Antibody Fv design against a putative orphan protein from Pseudoalteromonas tunicata

The starting design was an antibody Fv set against a mostly helical surface of a putative orphan protein from Pseudoalteromonas tunicata. Every structure and outcome described here was computed, and none was measured. Residues are numbered sequentially along each chain, not by an antibody scheme.

Target: MKYVLALVAISIASYLYYQEMKIEQAKEQYSLLLQKLDSTKVNTLEIKNALSLKLQVSCNEAQEQLLNQGSTKEECLSYYQSFNQECLDKVFRLAPIELSSKSEFMDYAKRYQRCILPIDLANISATFL

Starting design: VH: QVQLQESGAEVMKPGASVKISCKATGYDFTDDDIEWMKQRPGGGLEYIGEIEPGIDDPYYNEKFKGKATFTADTSSNTAYMQLSSLTSEDSAVYYCARKYNRVSYWGQGTTLTVSS VL: DIELTQSPATLSVTPGDSVSLSCRASQSINNFVHWYQQKSHEPPRLLIKYSNKLESGIPSRFSGSGSGTDFTLSINSVETEDFGMYFCGQNYNLLMTFGGGTKLEIK

The predicted pose of the binder on its target:
């Protein structure tokens, strides 16, 4: 009995550590993309992938803020899962093949986020991307 | 405070064209799409389409392609819908709305009457 | 197209009654349904957003529920100012659609 409970606890802890590592890696990748925009052109596909990953990570990290607004991270992730592709297609329909301006990137990020997230989440989602 | 102010009522003859305006105040006009809706007598509501004003990117309900044309003027914070080749079927109240995070916030409406 | 079916078409009640209005979607739309009230010669007014979230300034006698395909607007103790048309609308995808409406009228 007690050894089975210990193994379950170890497994849960390992899973949580792995998830935290993935979150930190995604945040670093996003920061490097932003720095890259200051100096080189970045392919719009790379930008779409970075926005998708960063929003997903932001939902995962914002549980307390989401609860304060009457939502949960599960609800945030469900909007992401439901609308990510539609909103990428809409927001980037007229985008050039490459972006080289952080300002231009932030305009796309803002439009993308507003396309996916409900109004109540907008008050805290300004910090997601 | 956020406000959408539409142009005044119009009476038109069949075959003419009309341009309805929607002036936005109280928010950054380029942040949110402007939607257009039709409400015929009897109350039914139809979505005509929307425009993303900052990049002049319209989307049309297939039923209204060729009938409606959207434009936007960011210098005056005003969206426009032009209806062409008017018929009596175009007699309705037309609303613009701000799409804020997938929720619509409506203007006061413009009544269009098309009669011989 | 996502079809929204509202029922009943007309609901006749006495002030003080509690009522429920139905909106059914032809496919799952999560919670992306919004409820609007429209009085004669007025634009639609947002009451409930995302199925169950009360819009600021709307009386607490209004509430919403449902997820997926079946949605309900409830009015607890109807007041004389509540008579009019009620529409549900969805913006789950770009092609927005609306229900046919429910007329709330005095008995």
């Amino acid at each position: 009995m007690k050894y089975v409970l210990a193994l379950v606890a170890i497994s849960i802890a390992s899973y949580l550590y792995y998830q935290e590592m993935k979150i930190e890696q995604a945040k670093e990748q996003y920061s490097l993309l932003l720095q890259k925009l200051d100096s080189t052109k970045v392919n719009t596909l790379e930008i779409k992938n970075a926005l998708s990953l960063k929003l997903q990570v932001s939902c995962n990290e914002a549980q307390e803020q989401l609860l304060n607004q009457g939502s949960t991270k599960e609800e945030c992730l469900s909007y992401y899962q439901s609308f990510n592709q539609e909103c990428l297609d809409k927001v980037f329909r007229l985008a050039p093949i490459e972006l080289s301006s952080k300002s231009e990137f932030m305009d796309y990020a803002k439009r993308y986020q507003r396309c996916i997230l409900p109004i109540d989440l907008a008050n805290i989602s300004a910090t997601f991307l | 405070q956020v406000q959408l102010q539409e142009s005044g009522a119009e009476v038109m003859k069949p075959g003419a064209s009309v341009k309805i305006s929607c002036k936005a105040t109280g928010y950054d006009f380029t942040d949110d799409d402007i939607e257009w809706m039709k409400q015929r007598p009897g109350g039914g509501l139809e979505y005509i389409g929307e425009i993303e004003p900052g990049i002049d990117d319209p989307y049309y309900n297939e039923k209204f392609k060729g009938k409606a044309t959207f434009t936007a003027d960011t210098s005056s914070n005003t969206a426009y819908m032009q209806l062409s080749s008017l018929t009596s079927e175009d007699s309705a109240v037309y609303y613009c709305a701000r799409k804020y995070n997938r929720v619509s916030y409506w203007g006061q409406g413009t009544t269009l009457t098309v009669s011989s | 197209d996502i079809e929204l079916t509202q029922s009943p078409a007309t609901l006749s009640v006495t002030p003080g009654d509690s009522v429920s209005l139905s909106c059914r979607a032809s496919q799952s739309i999560n919670n992306f349904v919004h409820w609007y009230q429209q009085k004669s010669h007025e634009p639609p007014r947002l009451l409930i957003k995302y199925s169950n979230k009360l819009e600021s300034g709307i009386p607490s006698r209004f509430s919403g529920s449902g997820s997926g395909t079946d949605f309900t607007l409830s009015i607890n103790s109807v007041e004389t100012e509540d008579f009019g048309m009620y529409f549900c609308g969805q913006n789950y995808n770009l092609l927005m659609t609306f229900g046919g409406g429910t007329k709330l009228e005095i008995k």

Acidic residues in CDR-H1 and CDR-H2 faced the target's basic side chains. Heavy D31 formed salt bridges with target K110 and R114, heavy D32 with R114, heavy D33 and E50 with K90, heavy E52 with R111, and heavy D57 with R93. CDR-H3 lay along the target's L117 to I119 loop, with heavy R102 reaching target F83, E86 and C115. Light F32 rested on target Y79 and F83, and light Y50 on target P118. This design was the first baseline, meaning the best design so far, on which each mutant was built and against which it was judged.

Mutant 1. Heavy Y100E replaced a CDR-H3 tyrosine that packed on target I119. The predicted outcome was no real change in binding, and the baseline stayed. Glutamate still lay against I119, and heavy E52 gained a salt bridge with target K90. The contact with I119 apparently did not need an aromatic ring.

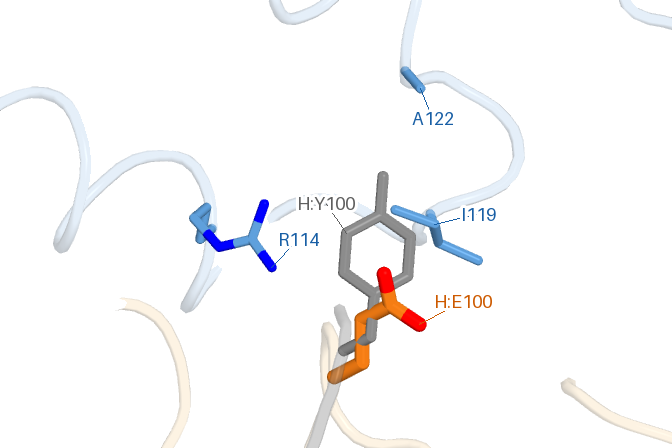
Heavy Y100E near target R114, I119 and A122, with the old side chain in gray, the new one in orange and the target's residues in blue. The close-ups each come from a single predicted structure, whose polar contacts are dashed; the discussion ignores those that don't recur across predictions.

Mutant 2. Heavy Y100R put a positive charge in place of the same tyrosine beside target I119. Predicted binding was on par with the baseline, and the swap was not kept. Arginine also packed on I119. Target R114 gained hydrogen bonds to the backbone of heavy T30 and D31 and a salt bridge with heavy E52, but lost its packing with D31. Since opposite charges fared alike, charge at this position seemed to matter little in this design.

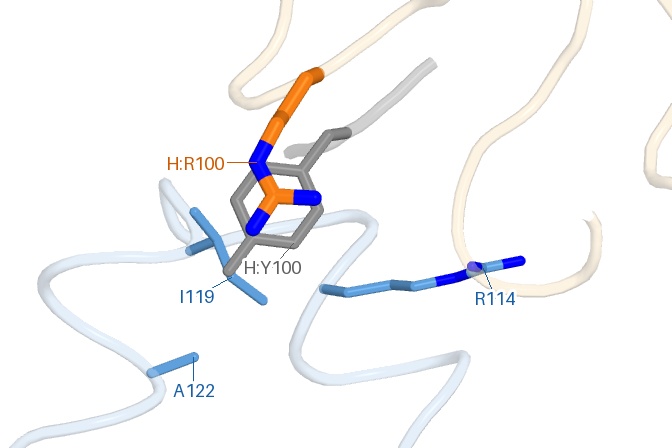
Heavy Y100R with target R114, I119 and A122.

Mutant 3. Heavy I55V and light N30M were made together. The CDR-H2 isoleucine had only grazed target L94 and R111, while the CDR-L1 asparagine hydrogen-bonded to target S82. This variant probably bound better, according to the prediction, and became the baseline. Heavy V55 settled against R111, and light M30 packed on target S78. Heavy R102 gained contact with target P118, while heavy Y100 left I119. Closer packing at either site may have helped, but neither swap was tested alone.

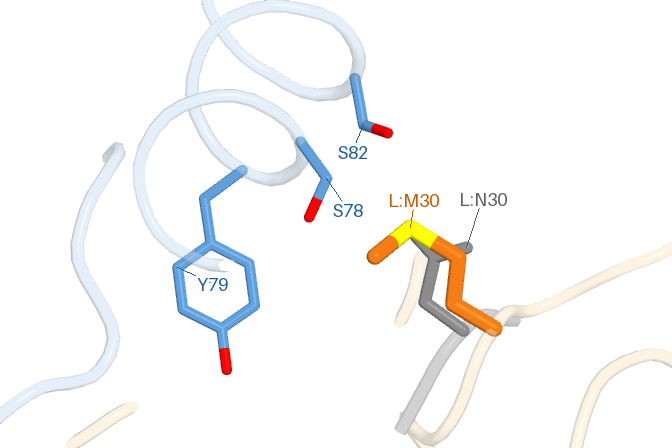
Light N30M with target S78, Y79 and S82.

Mutant 4. Heavy E52D shortened the CDR-H2 acid that paired with target R111. The swap was predicted to be neutral for binding and was dropped. Aspartate kept the salt bridge, suggesting that either length of acid could serve. Among the surrounding shifts, heavy D31 traded target R114 for K110, heavy Y100 met R114, and heavy V55 and R102 lost their packing on R111 and P118, respectively.

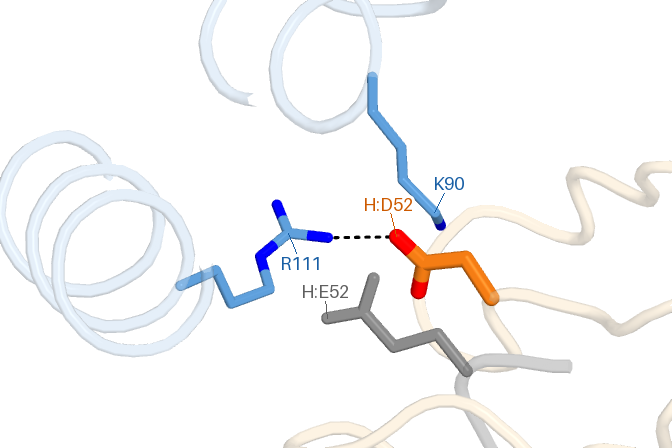
Heavy E52D with target K90 and R111.

Mutant 5. Heavy S104T added a methyl group to a CDR-H3 residue that had no lasting contact with the target. Its computed binding was stronger than the baseline's, so it was carried forward. Threonine made no steady contact either, and the only addition was a salt bridge between heavy D31 and target K110. The branched side chain may have steadied the base of the loop, but the contacts did not really explain the gain.

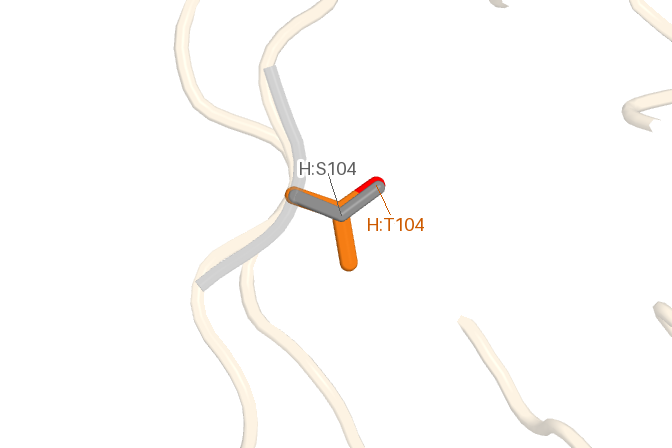
Heavy S104T, with no target residue close enough to be drawn.

Mutant 6. Heavy Y100S cut back the tyrosine, which in this baseline had no steady hold on the target. The modelled complex held together about as before, and the baseline was unchanged. Serine only brushed target R114 and I119. Removing a ring that was not engaging the target presumably cost little.

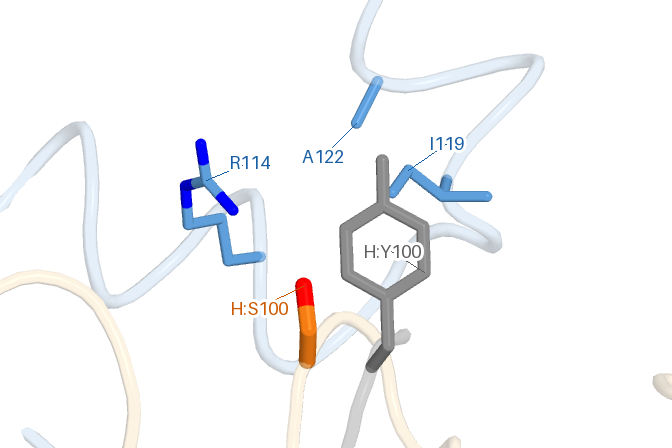
Heavy Y100S with target R114, I119 and A122.

Mutant 7. Heavy N101R lengthened a CDR-H3 residue that packed on target P118. The predicted outcome was a gain in binding, and this mutant became the baseline. Arginine hydrogen-bonded to target Q113 and the backbone of L117, and lay along R114, P118 and I119. Its long stem and hydrogen-bonding tip probably suited this mixed surface well enough to outweigh the nearby positive charge of R114.

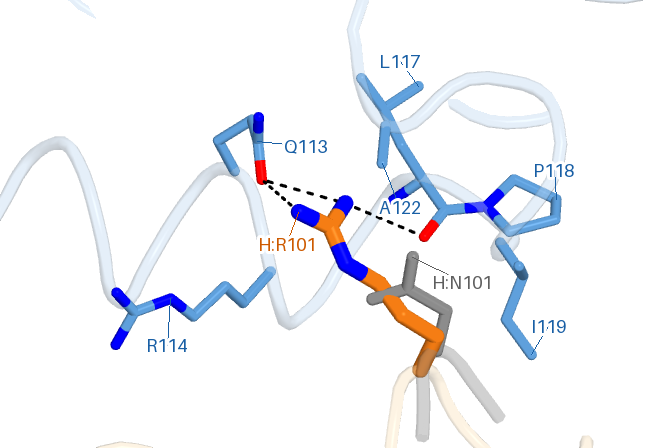
Heavy N101R with target Q113, R114, L117, P118, I119 and A122.

Mutant 8. Heavy R101I was combined with light M30N. The arginine had spanned the target from Q113 to I119, and the methionine had packed on target S78 and Y79. Predicted binding was far worse than the baseline's, and both swaps were discarded. Isoleucine kept the packing on P118 and I119 but lost the hydrogen bonds and the contact with R114. Light N30 hydrogen-bonded to S78, and light L94 gained packing on target E86. Losing the arginine's reach was a plausible cause, though the light chain swap could have contributed.

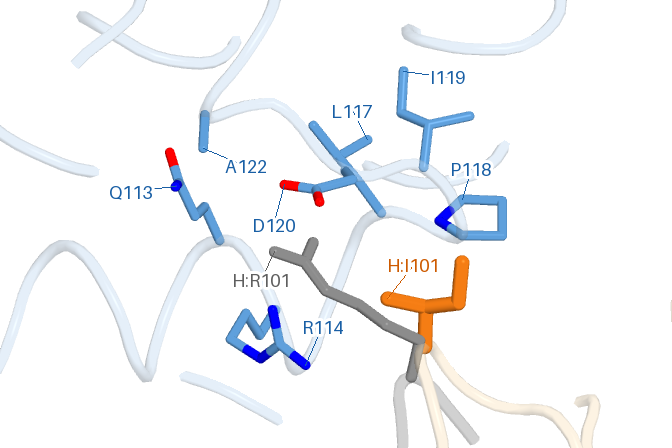
Heavy R101I with target Q113, R114, L117, P118, I119, D120 and A122.

Mutant 9. Heavy R101G removed the side chain that had linked target Q113, the L117 backbone and the residues around them. This variant was expected to bind far worse and was set aside. Glycine made only glancing contact with target R114 and I119. Heavy V55 also came off target R111, and light L94 lost a backbone hydrogen bond to target E86. As a single swap, it pointed to the arginine as a major contributor, although a more flexible loop may have added to the loss.

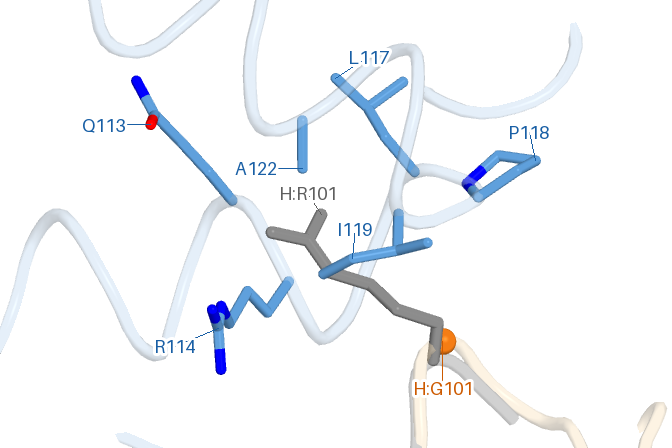
Heavy R101G with target Q113, R114, L117, P118, I119 and A122.

Mutant 10. Heavy R102F was paired with light M30Q. The arginine had packed on target F83, formed a salt bridge with E86 and hydrogen-bonded to the C115 backbone, while the methionine lay on target S78 and Y79. The pair was predicted to be highly detrimental to binding, and the baseline stood. The mutant could not be placed reliably on the target, so no new contacts could be read. Phenylalanine cannot make either of the arginine's polar interactions, which may explain the result, but its effect was not separated from that of M30Q.

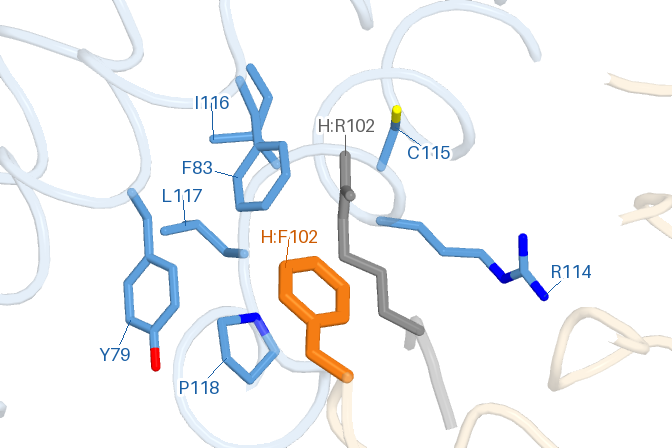
Heavy R102F with target Y79, F83, R114, C115, I116, L117 and P118.

Mutant 11. Light Y92L replaced a CDR-L3 ring that rested on target F83. Computed binding was weaker than the baseline's, and tyrosine was retained. Leucine hardly reached target F83 and E86. Light M30 lost its packing on target S78 and Y79, and heavy E52 lost a salt bridge with target K90. The broad ring probably covered F83 better and may have supported the neighbouring light chain contacts.

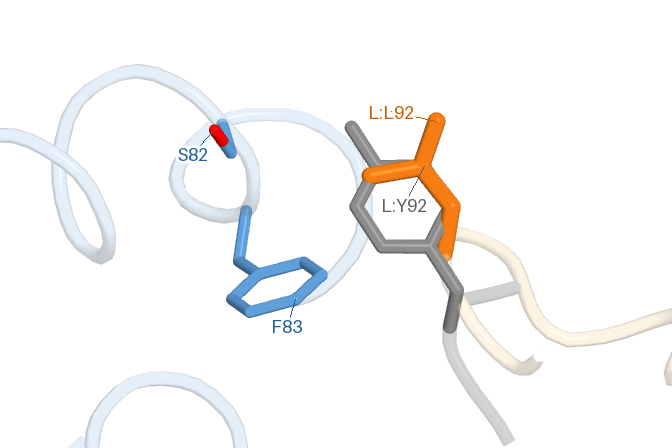
Light Y92L with target S82 and F83.

Mutant 12. Heavy R101E reversed the charge of the residue that hydrogen-bonded to target Q113 and L117 and sat close to R114. The modelled complex weakened greatly, and the swap was rejected. Glutamate packed on target P118 and I119 and hydrogen-bonded to the I119 backbone, but it lost Q113 and L117 and made no salt bridge with R114. Light L94 gained packing on target E86, while heavy E52 lost target K90 and light M30 lost target Y79. Arginine's reach and hydrogen-bond donors seemed to count for more than a charge opposite to that of R114.

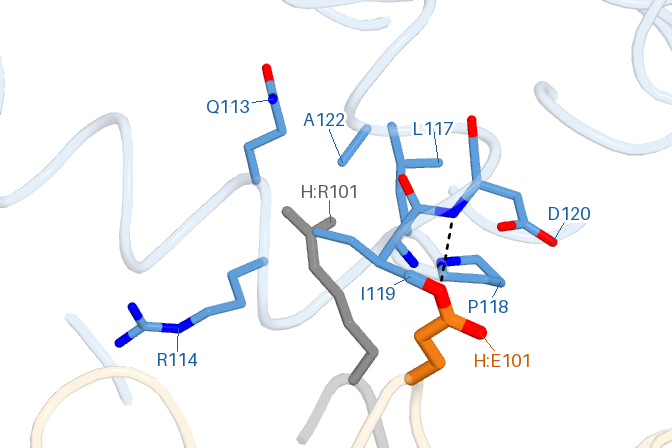
Heavy R101E with target Q113, R114, L117, P118, I119, D120 and A122.

Mutant 13. Heavy G54L and light L94N were made together. The CDR-H2 glycine had no steady target contact, while the CDR-L3 leucine packed on target K90 and made a backbone hydrogen bond to E86. The predicted outcome was a gain in binding, and both swaps entered the baseline. Heavy L54 packed on target D107 and R111 as heavy V55 left R111, and light N94 only skimmed E86 and K90. Heavy D31 gained packing on target K110, heavy R101 added a hydrogen bond to the Q113 backbone, and light M30 left target S78. Leucine may have filled unused space along the target helix, but neither swap could be credited alone.

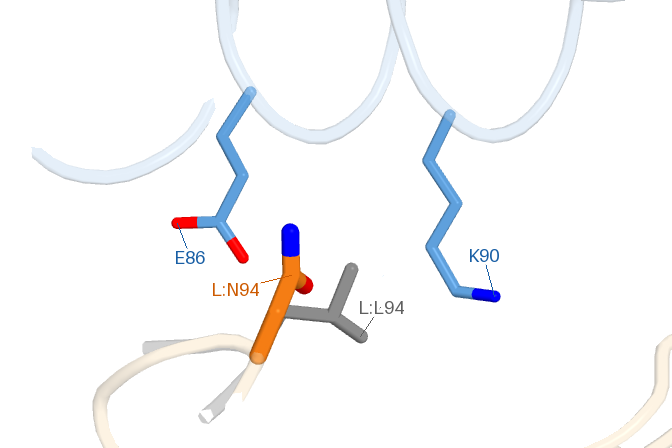
Light L94N with target E86 and K90.

Mutant 14. Heavy Y100F removed the hydroxyl from a tyrosine that now packed on target R114 and I119. Predicted binding was far worse than the baseline's, and the swap was not kept. Phenylalanine scarcely touched R114 and lost I119. Heavy R101 lost its hydrogen bonds to target Q113, and heavy D31 its packing on target K110, although heavy V55 returned to target R111. Glutamate, arginine and serine had all been tolerated here, but before R101 was introduced. The position may have become sensitive in the new setting, or may prefer a side chain with a polar group.

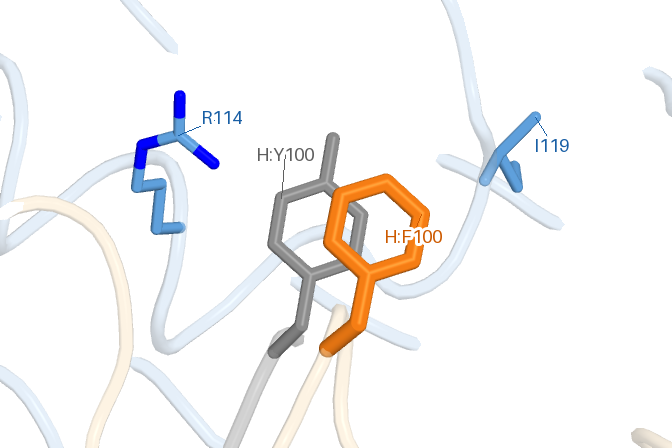
Heavy Y100F with target R114 and I119.

The best design overall was mutant 13, carrying heavy G54L, I55V, N101R and S104T with light N30M and L94N. It was predicted to bind far better than the starting design, with a confidently modelled interface.

Final design: VH: QVQLQESGAEVMKPGASVKISCKATGYDFTDDDIEWMKQRPGGGLEYIGEIEPLVDDPYYNEKFKGKATFTADTSSNTAYMQLSSLTSEDSAVYYCARKYRRVTYWGQGTTLTVSS VL: DIELTQSPATLSVTPGDSVSLSCRASQSIMNFVHWYQQKSHEPPRLLIKYSNKLESGIPSRFSGSGSGTDFTLSINSVETEDFGMYFCGQNYNNLMTFGGGTKLEIK

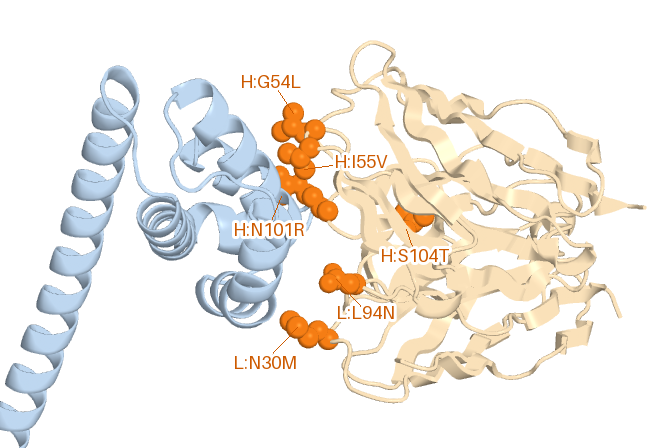
The whole final complex, with the target in pale blue, the binder in pale orange and the side chains that differ from the start as orange spheres.

The predictions favored a CDR-H3 that paired hydrogen bonding with packing. The clearest preference was for arginine at heavy 101, which finally reached target Q113, L117 and S125 while lying on R114, P118, I119 and A122. Heavy R102 held target F83, E86 and C115, though it was changed only in a double mutant. Tyrosine at heavy 100 and threonine at heavy 104 were also favored in the final loop.

Around this loop, the favored design met target K90, R93, K110, R111 and R114 with acids at heavy 31, 32, 33, 50, 52 and 57, of which only 52 was varied. Light F32 and Y92 covered target F83, light Y50 lay on P118 and I119, and light K53 paired with D120. Nonpolar side chains at heavy 54 and 55 and light 30 came with predicted gains, always as part of paired swaps. The predictions argued against shorter or acidic residues at heavy 101, phenylalanine at heavy 100 beside R101, leucine at light 92, and the combination of heavy R102F with light M30Q.